Fitting a helical minibinder to a Massilia Orf3-like protein

The site is a difficult mix of charge and grease: loops rich in acidic side chains, which are costly to pull out of water, surround exposed aromatic rings that favor a nonpolar cover. A binder has to accommodate both. The target is a plasmid pRiA4b Orf3-like domain-containing protein from Massilia, possibly a single domain of it. Every structure and outcome here is a model's prediction, not a laboratory measurement.

Target sequence: MSGIFTMVIECVGGRHFKEPYQFVLDVPVESTLGDLASYILGMLDFEDDDHLDEFYLANGTHGKKTWFTPDGEWDEDDAHVTDIRLSKIFPLPKHKKLYYFYDFGASWCFQITKQGRQTAALAANRYPCIVSETGAKPKEFGDNEDWD

The starting binder, 69 residues long, meets it with two helices: KTLEERLKTTQSRRKSDTEYYDEQLDKLKKASGDPYTKIQYDEVLIQKKRMKKMYKKRIKLLKELIKNQ

Structure prediction before any mutation:
Amino acid sequence: MSGIFTMVIECVGGRHFKEPYQFVLDVPVESTLGDLASYILGMLDFEDDDHLDEFYLANGTHGKKTWFTPDGEWDEDDAHVTDIRLSKIFPLPKHKKLYYFYDFGASWCFQITKQGRQTAALAANRYPCIVSETGAKPKEFGDNEDWD
Amino acid sequence: KTLEERLKTTQSRRKSDTEYYDEQLDKLKKASGDPYTKIQYDEVLIQKKRMKKMYKKRIKLLKELIKNQ
Repeated sequence: MSGIFTMVIECVGGRHFKEPYQFVLDVPVESTLGDLASYILGMLDFEDDDHLDEFYLANGTHGKKTWFTPDGEWDEDDAHVTDIRLSKIFPLPKHKKLYYFYDFGASWCFQITKQGRQTAALAANRYPCIVSETGAKPKEFGDNEDWD
Repeated sequence: KTLEERLKTTQSRRKSDTEYYDEQLDKLKKASGDPYTKIQYDEVLIQKKRMKKMYKKRIKLLKELIKNQ
């Protein structure tokens, strides 16, 4: 029926970022980038999904970024990035990783890689499902919320 | 949230985020001029430019939706 990607997601930056945090999800290959964003935010218990966010490709946390929106035209031109399926994105170009950037003020940055080959969905499992989690979940607004 | 509330929130966020990015750029400019600091400065500047474009797009969309409701 459907395939599964094992996605390794690591928090690698943010205004309130303090220490490494990583989790691994098994997700349907037909999940969209919008779905993946929701899985990440849901895992972190981040609220208020009305913040701006974006996906891009890059070799690492620094250096040139290649966004999924059309060629320099970010305007109301219709890039339906949230509808792009993971099965259309992976395998990534050589040396590239996928990044999810959430909330320009908080600047949360997540590095996403695919581990291993696609596997078959197990009938007994519900997807997405957590494979592992390492480190302490970051607090979206740090230790003190003095913002408005 | 109404569309009007979302627009007001988005405009407020654009203002506060712009102030924050300008603060970060100023700090990086005042730090020593080593190559690593220059790289960080350029990356923040690129991110600020992209942030301004995306807020412009979101605000335009919200205004259109309000007009058409």

The first mutant puts arginine in place of Leu61, a residue on the binder's second helix with no lasting target contact. It is predicted to bind more tightly and becomes the best design so far. Arg61 only grazes the target's Glu76, while binder Met54 picks up the target's Leu52. A positive charge beside an acidic surface may explain the gain.

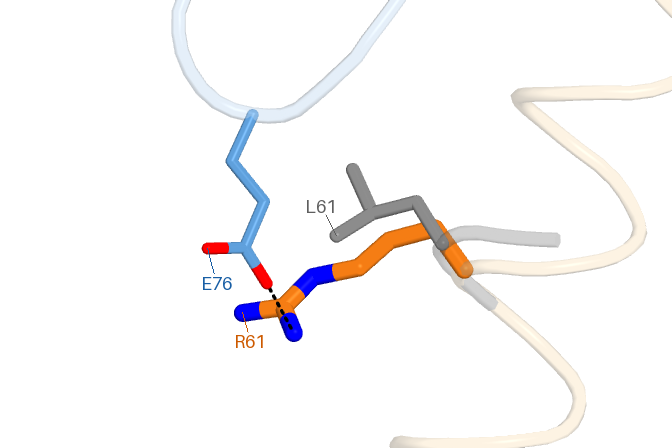
Arginine in place of Leu61 near target Glu76, with the old side chain gray, the new one orange and target residues blue. Each close-up shows one of several predicted models, with close polar atoms joined by dashes; only those that persist from model to model count as bonds in the text.

With Arg61 carried forward, glutamine goes in place of Asp17. This first-helix aspartate lies against the target's Gly105 and hydrogen-bonds to its backbone, close to the like charge of target Asp103. Predicted binding is about the same, and the mutation is dropped. Gln17 rests on the target's Phe104 and Gly105 without the hydrogen bond, so any relief from repulsion may be offset.

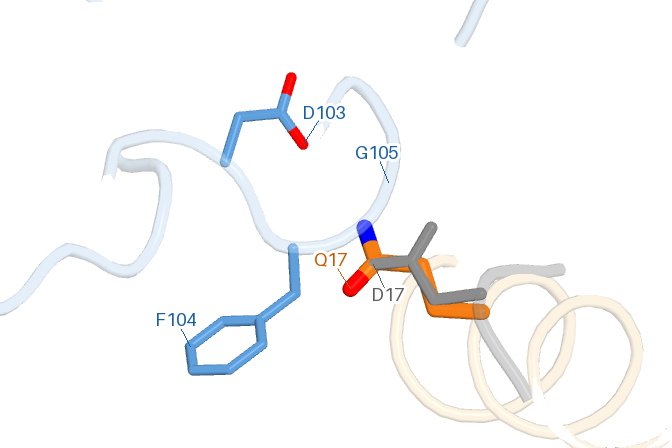
Glutamine in place of Asp17, with target Asp103, Phe104 and Gly105.

Aspartate in place of Glu64 shortens a second-helix side chain that makes no steady contact with the target. The model sees little difference. Asp64 also stays clear, with the same charge, and is not kept.

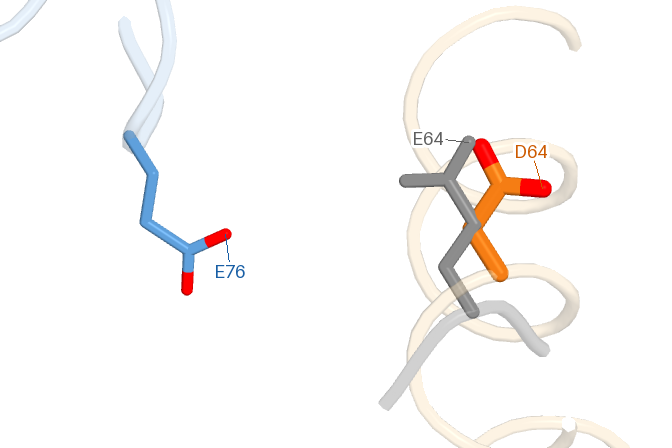
Aspartate in place of Glu64, with target Glu76.

Next is asparagine in place of Tyr55, whose ring leans from the second helix onto the target's Leu52. The mutant is about as likely to bind, by the model, and Tyr55 stays. Asn55 hardly reaches the leucine, suggesting that the ring is dispensable.

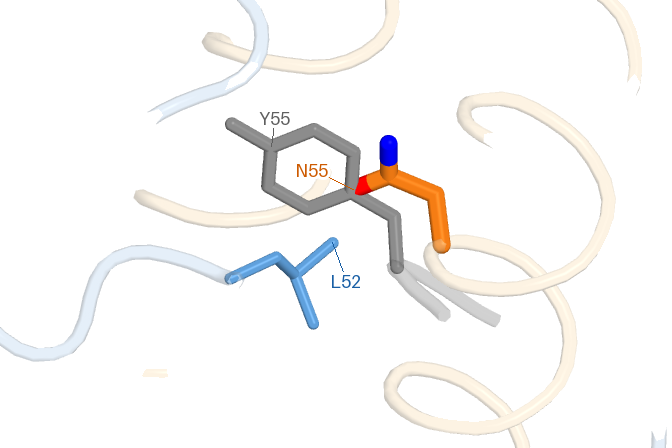
Asparagine in place of Tyr55, with target Leu52.

Asparagine in place of Gln40 trims a second-helix residue that just brushes the target's His62. The prediction holds level, so Gln40 remains. The shorter amide loses a contact that was probably worth little.

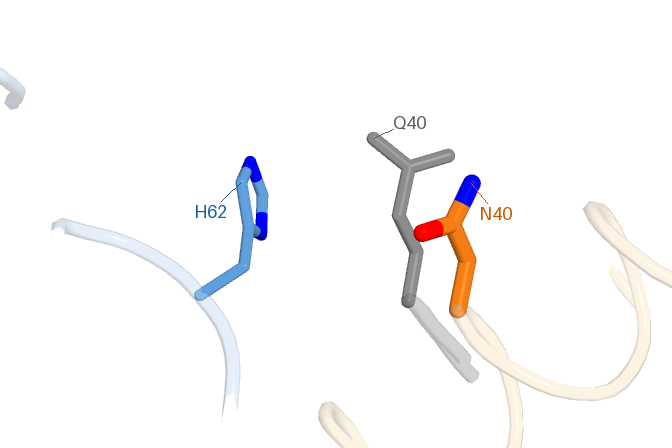
Asparagine in place of Gln40, with target His62.

Glutamate in place of Asp17 lengthens the acid that bonds to the target's Gly105 backbone near Asp103. Modelled binding is essentially unchanged, and the mutant is set aside. Glu17 keeps the hydrogen bond and reaches target Phe104, but the like charges remain neighbors.

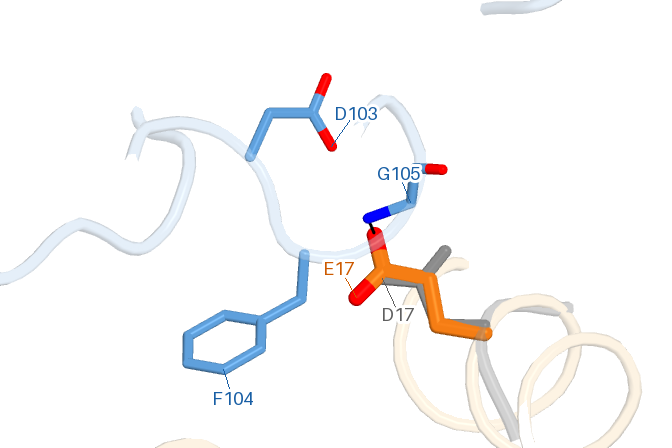
Glutamate in place of Asp17, with target Asp103, Phe104 and Gly105.

Glutamate in place of Arg58 reverses a charge on the second helix. The arginine forms a salt bridge and a backbone hydrogen bond with the target's Asp50 and lies against Leu52. The mutant is predicted to bind about as well, and is not adopted. Glu58 retains only the leucine contact. New links elsewhere, including a salt bridge from binder Lys53 to target Asp71, may compensate.

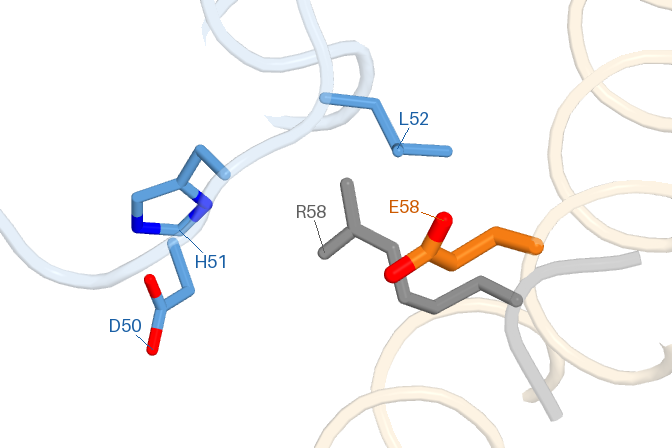
Glutamate in place of Arg58, with target Asp50, His51 and Leu52.

Isoleucine in place of Arg58 brings a branched hydrocarbon to the same spot by the target's Asp50 and Leu52. By the model, this mutant is far less likely to bind, and it is discarded. No reliable bound arrangement emerges. Since glutamate is tolerated, losing the salt bridge cannot be the whole reason; the position may need a flexible, polar side chain.

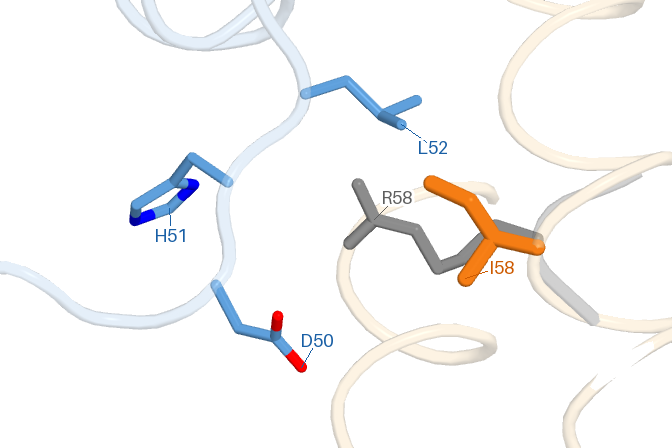
Isoleucine in place of Arg58, laid onto the earlier design's pose, with target Asp50, His51 and Leu52.

On the first helix, histidine goes in place of Tyr21, which covers the target's Phe104 and hydrogen-bonds to its backbone and to Ser107. Predicted affinity scarcely moves, and the tyrosine stays. His21 gives up the hydrogen bonds but still meets Phe104, so ring contact may be enough.

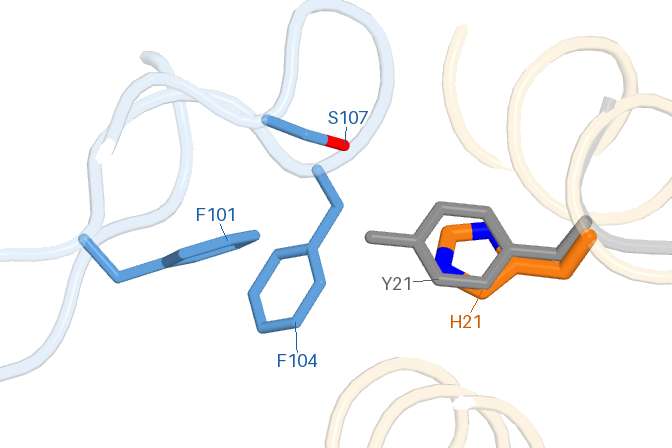
Histidine in place of Tyr21, with target Phe101, Phe104 and Ser107.

Aspartate in place of Ile46 puts a charge where the second helix touches the target's Trp67. The model rates the two designs alike, and Ile46 is retained. Asp46 makes no stable contact, but binder Arg50 now reaches target Phe104 and binder Lys53 pairs with target Asp71, perhaps balancing the loss.

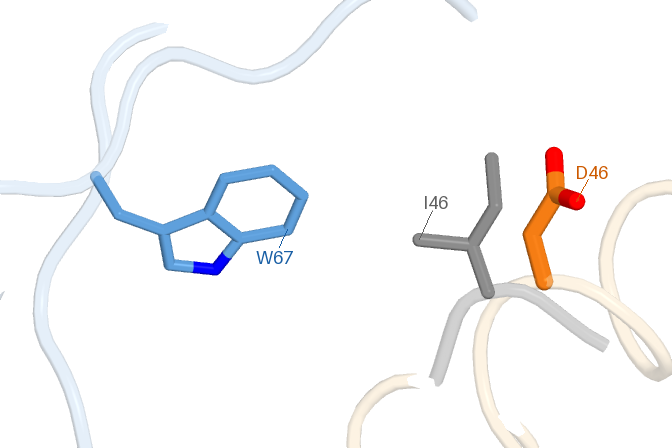
Aspartate in place of Ile46, with target Trp67.

One helical turn along comes tyrosine in place of Arg50, which forms a salt bridge with the target's Glu54 and lies on Trp67. This mutant is predicted to bind more weakly and is rejected. Tyr50 still touches Trp67 and hydrogen-bonds to it, but the salt bridge is gone, as is the bond from binder Glu43 to the target's Gly63 backbone. Arginine probably suits this spot because it serves both acid and ring.

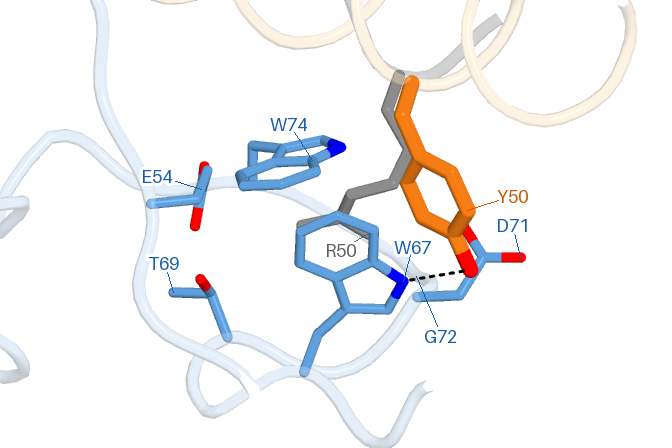
Tyrosine in place of Arg50, with target residues including Glu54, Trp67 and Asp71.

Arginine in place of Lys57 alters a well-connected second-helix residue. The lysine runs along the target's Glu73, Trp74 and Asp75, hydrogen-bonds to the backbone there and pairs with Asp78. No real change in binding is predicted, so Lys57 stays. Arg57 trades all this for contact with target Glu76, while binder Lys53 engages target Asp71. This acidic stretch seems to offer interchangeable partners.

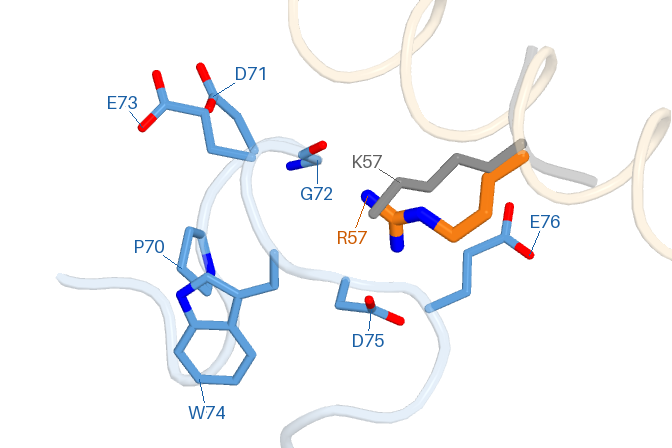
Arginine in place of Lys57, with target residues Pro70 through Glu76.

Asparagine in place of Asp17 neutralizes the side chain that bonds to the target's Gly105 beside Asp103. Computed binding is comparable, and the mutation is left behind. Asn17 only skims the target's Phe104 and Gly105. With glutamine and glutamate also making no difference, neither charge nor length appears decisive here.

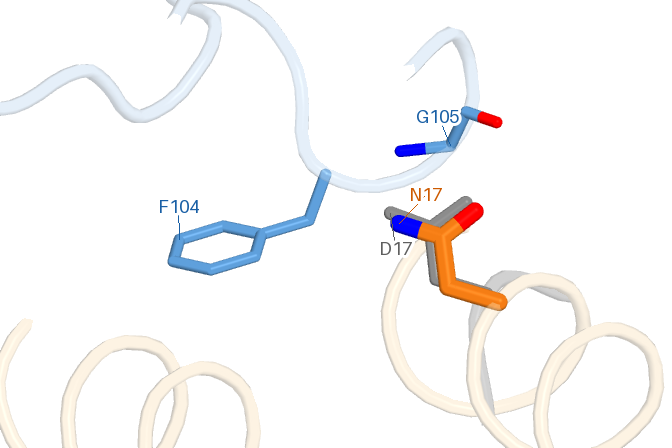
Asparagine in place of Asp17, with target Phe104 and Gly105.

Early in the first helix, methionine goes in place of Arg6, which forms a salt bridge with the target's Asp50. The modelled likelihood of binding falls sharply, and Arg6 is kept. The model cannot place this mutant on the target with confidence. Methionine has length but no charge, so the ion pair may be what anchors this end of the helix.

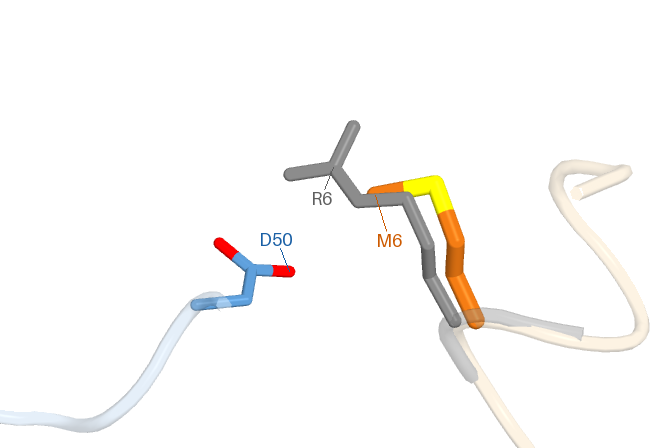
Methionine in place of Arg6, laid onto the earlier design's pose, with target Asp50.

Valine in place of Lys57 removes the long, charged side chain that follows the target's Glu73 to Asp75 and pairs with Asp78. Predicted binding stays much as it was, and valine is not taken up. Val57 merely grazes target Glu73. The lysine's contacts apparently add little, perhaps because water competes well for them.

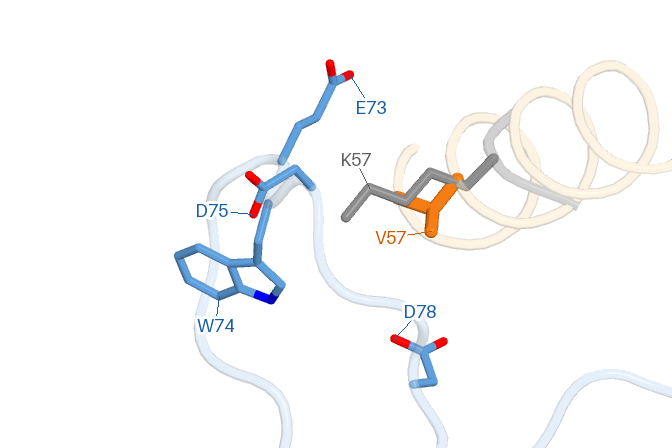
Valine in place of Lys57, with target Glu73, Trp74, Asp75 and Asp78.

Methionine in place of Gln47 changes a second-helix residue resting on the target's Phe101 and Phe104. The model finds this mutant more likely to bind, making it the best design so far. Met47 keeps both phenylalanines and extends to the target's Trp67 and Lys65. Nearby, binder Ile39 meets target His62, and binder Glu43 exchanges its hydrogen bond to His62 for a salt bridge with Lys65. A flexible, nonpolar side chain probably fits among these rings better than an amide, which must shed water.

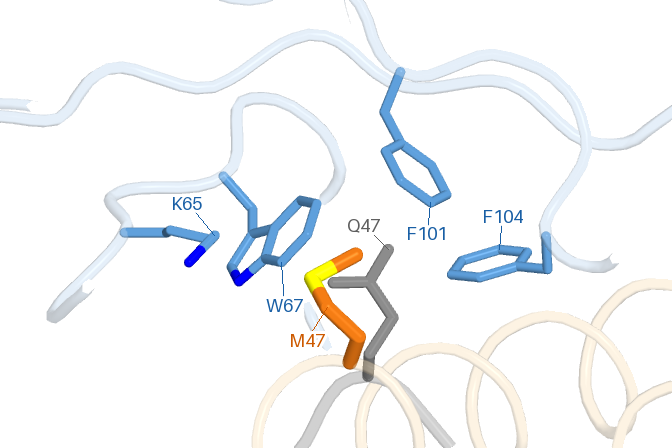
Methionine in place of Gln47, with target Lys65, Trp67, Phe101 and Phe104.

On the design carrying Arg61 and Met47, tryptophan in place of Tyr55 enlarges the ring that lies on the target's Leu52. Weaker binding is predicted, and the tyrosine stays. Trp55 still touches the leucine, but binder Ile39 loses target His62, and salt bridges from binder Glu43 to target Lys65 and binder Arg50 to target Asp71 disappear. As the small asparagine is tolerated, extra bulk may be nudging the helix out of position.

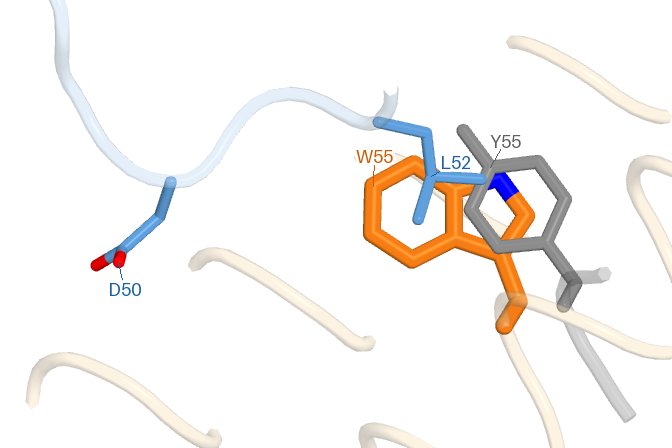
Tryptophan in place of Tyr55, with target Asp50 and Leu52.

The best design overall has methionine in place of Gln47 and arginine in place of Leu61. By the model, it is far more likely to bind than the starting design, and its interface is confidently predicted.

Final sequence: KTLEERLKTTQSRRKSDTEYYDEQLDKLKKASGDPYTKIQYDEVLIMKKRMKKMYKKRIKRLKELIKNQ

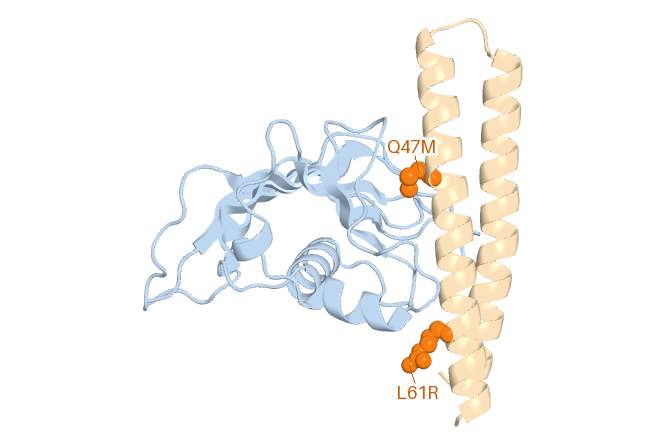
The final complex, with the target pale blue, the binder pale orange and the changed side chains Met47 and Arg61 as orange spheres.

The predictions favor a nonpolar center flanked by positive charge. Binder position 47 does well with methionine against the target's Trp67, Phe101 and Phe104, while binder Tyr21, Met51 and Met54 also cover Phe104, and histidine can serve at 21. Arginine is favored at binder position 6 for the target's Asp50, at 50 for the target's Glu54, Asp71 and Trp67, and at 61 near the acidic edge. Binder position 58 accepts arginine or glutamate, suggesting a need for a long, polar side chain. Positions 17, 40, 46, 57 and 64 tolerate the mutations tried. The predictions argue against hydrophobic replacements like methionine at 6 and isoleucine at 58, against tyrosine at 50, and against a ring as large as tryptophan at 55.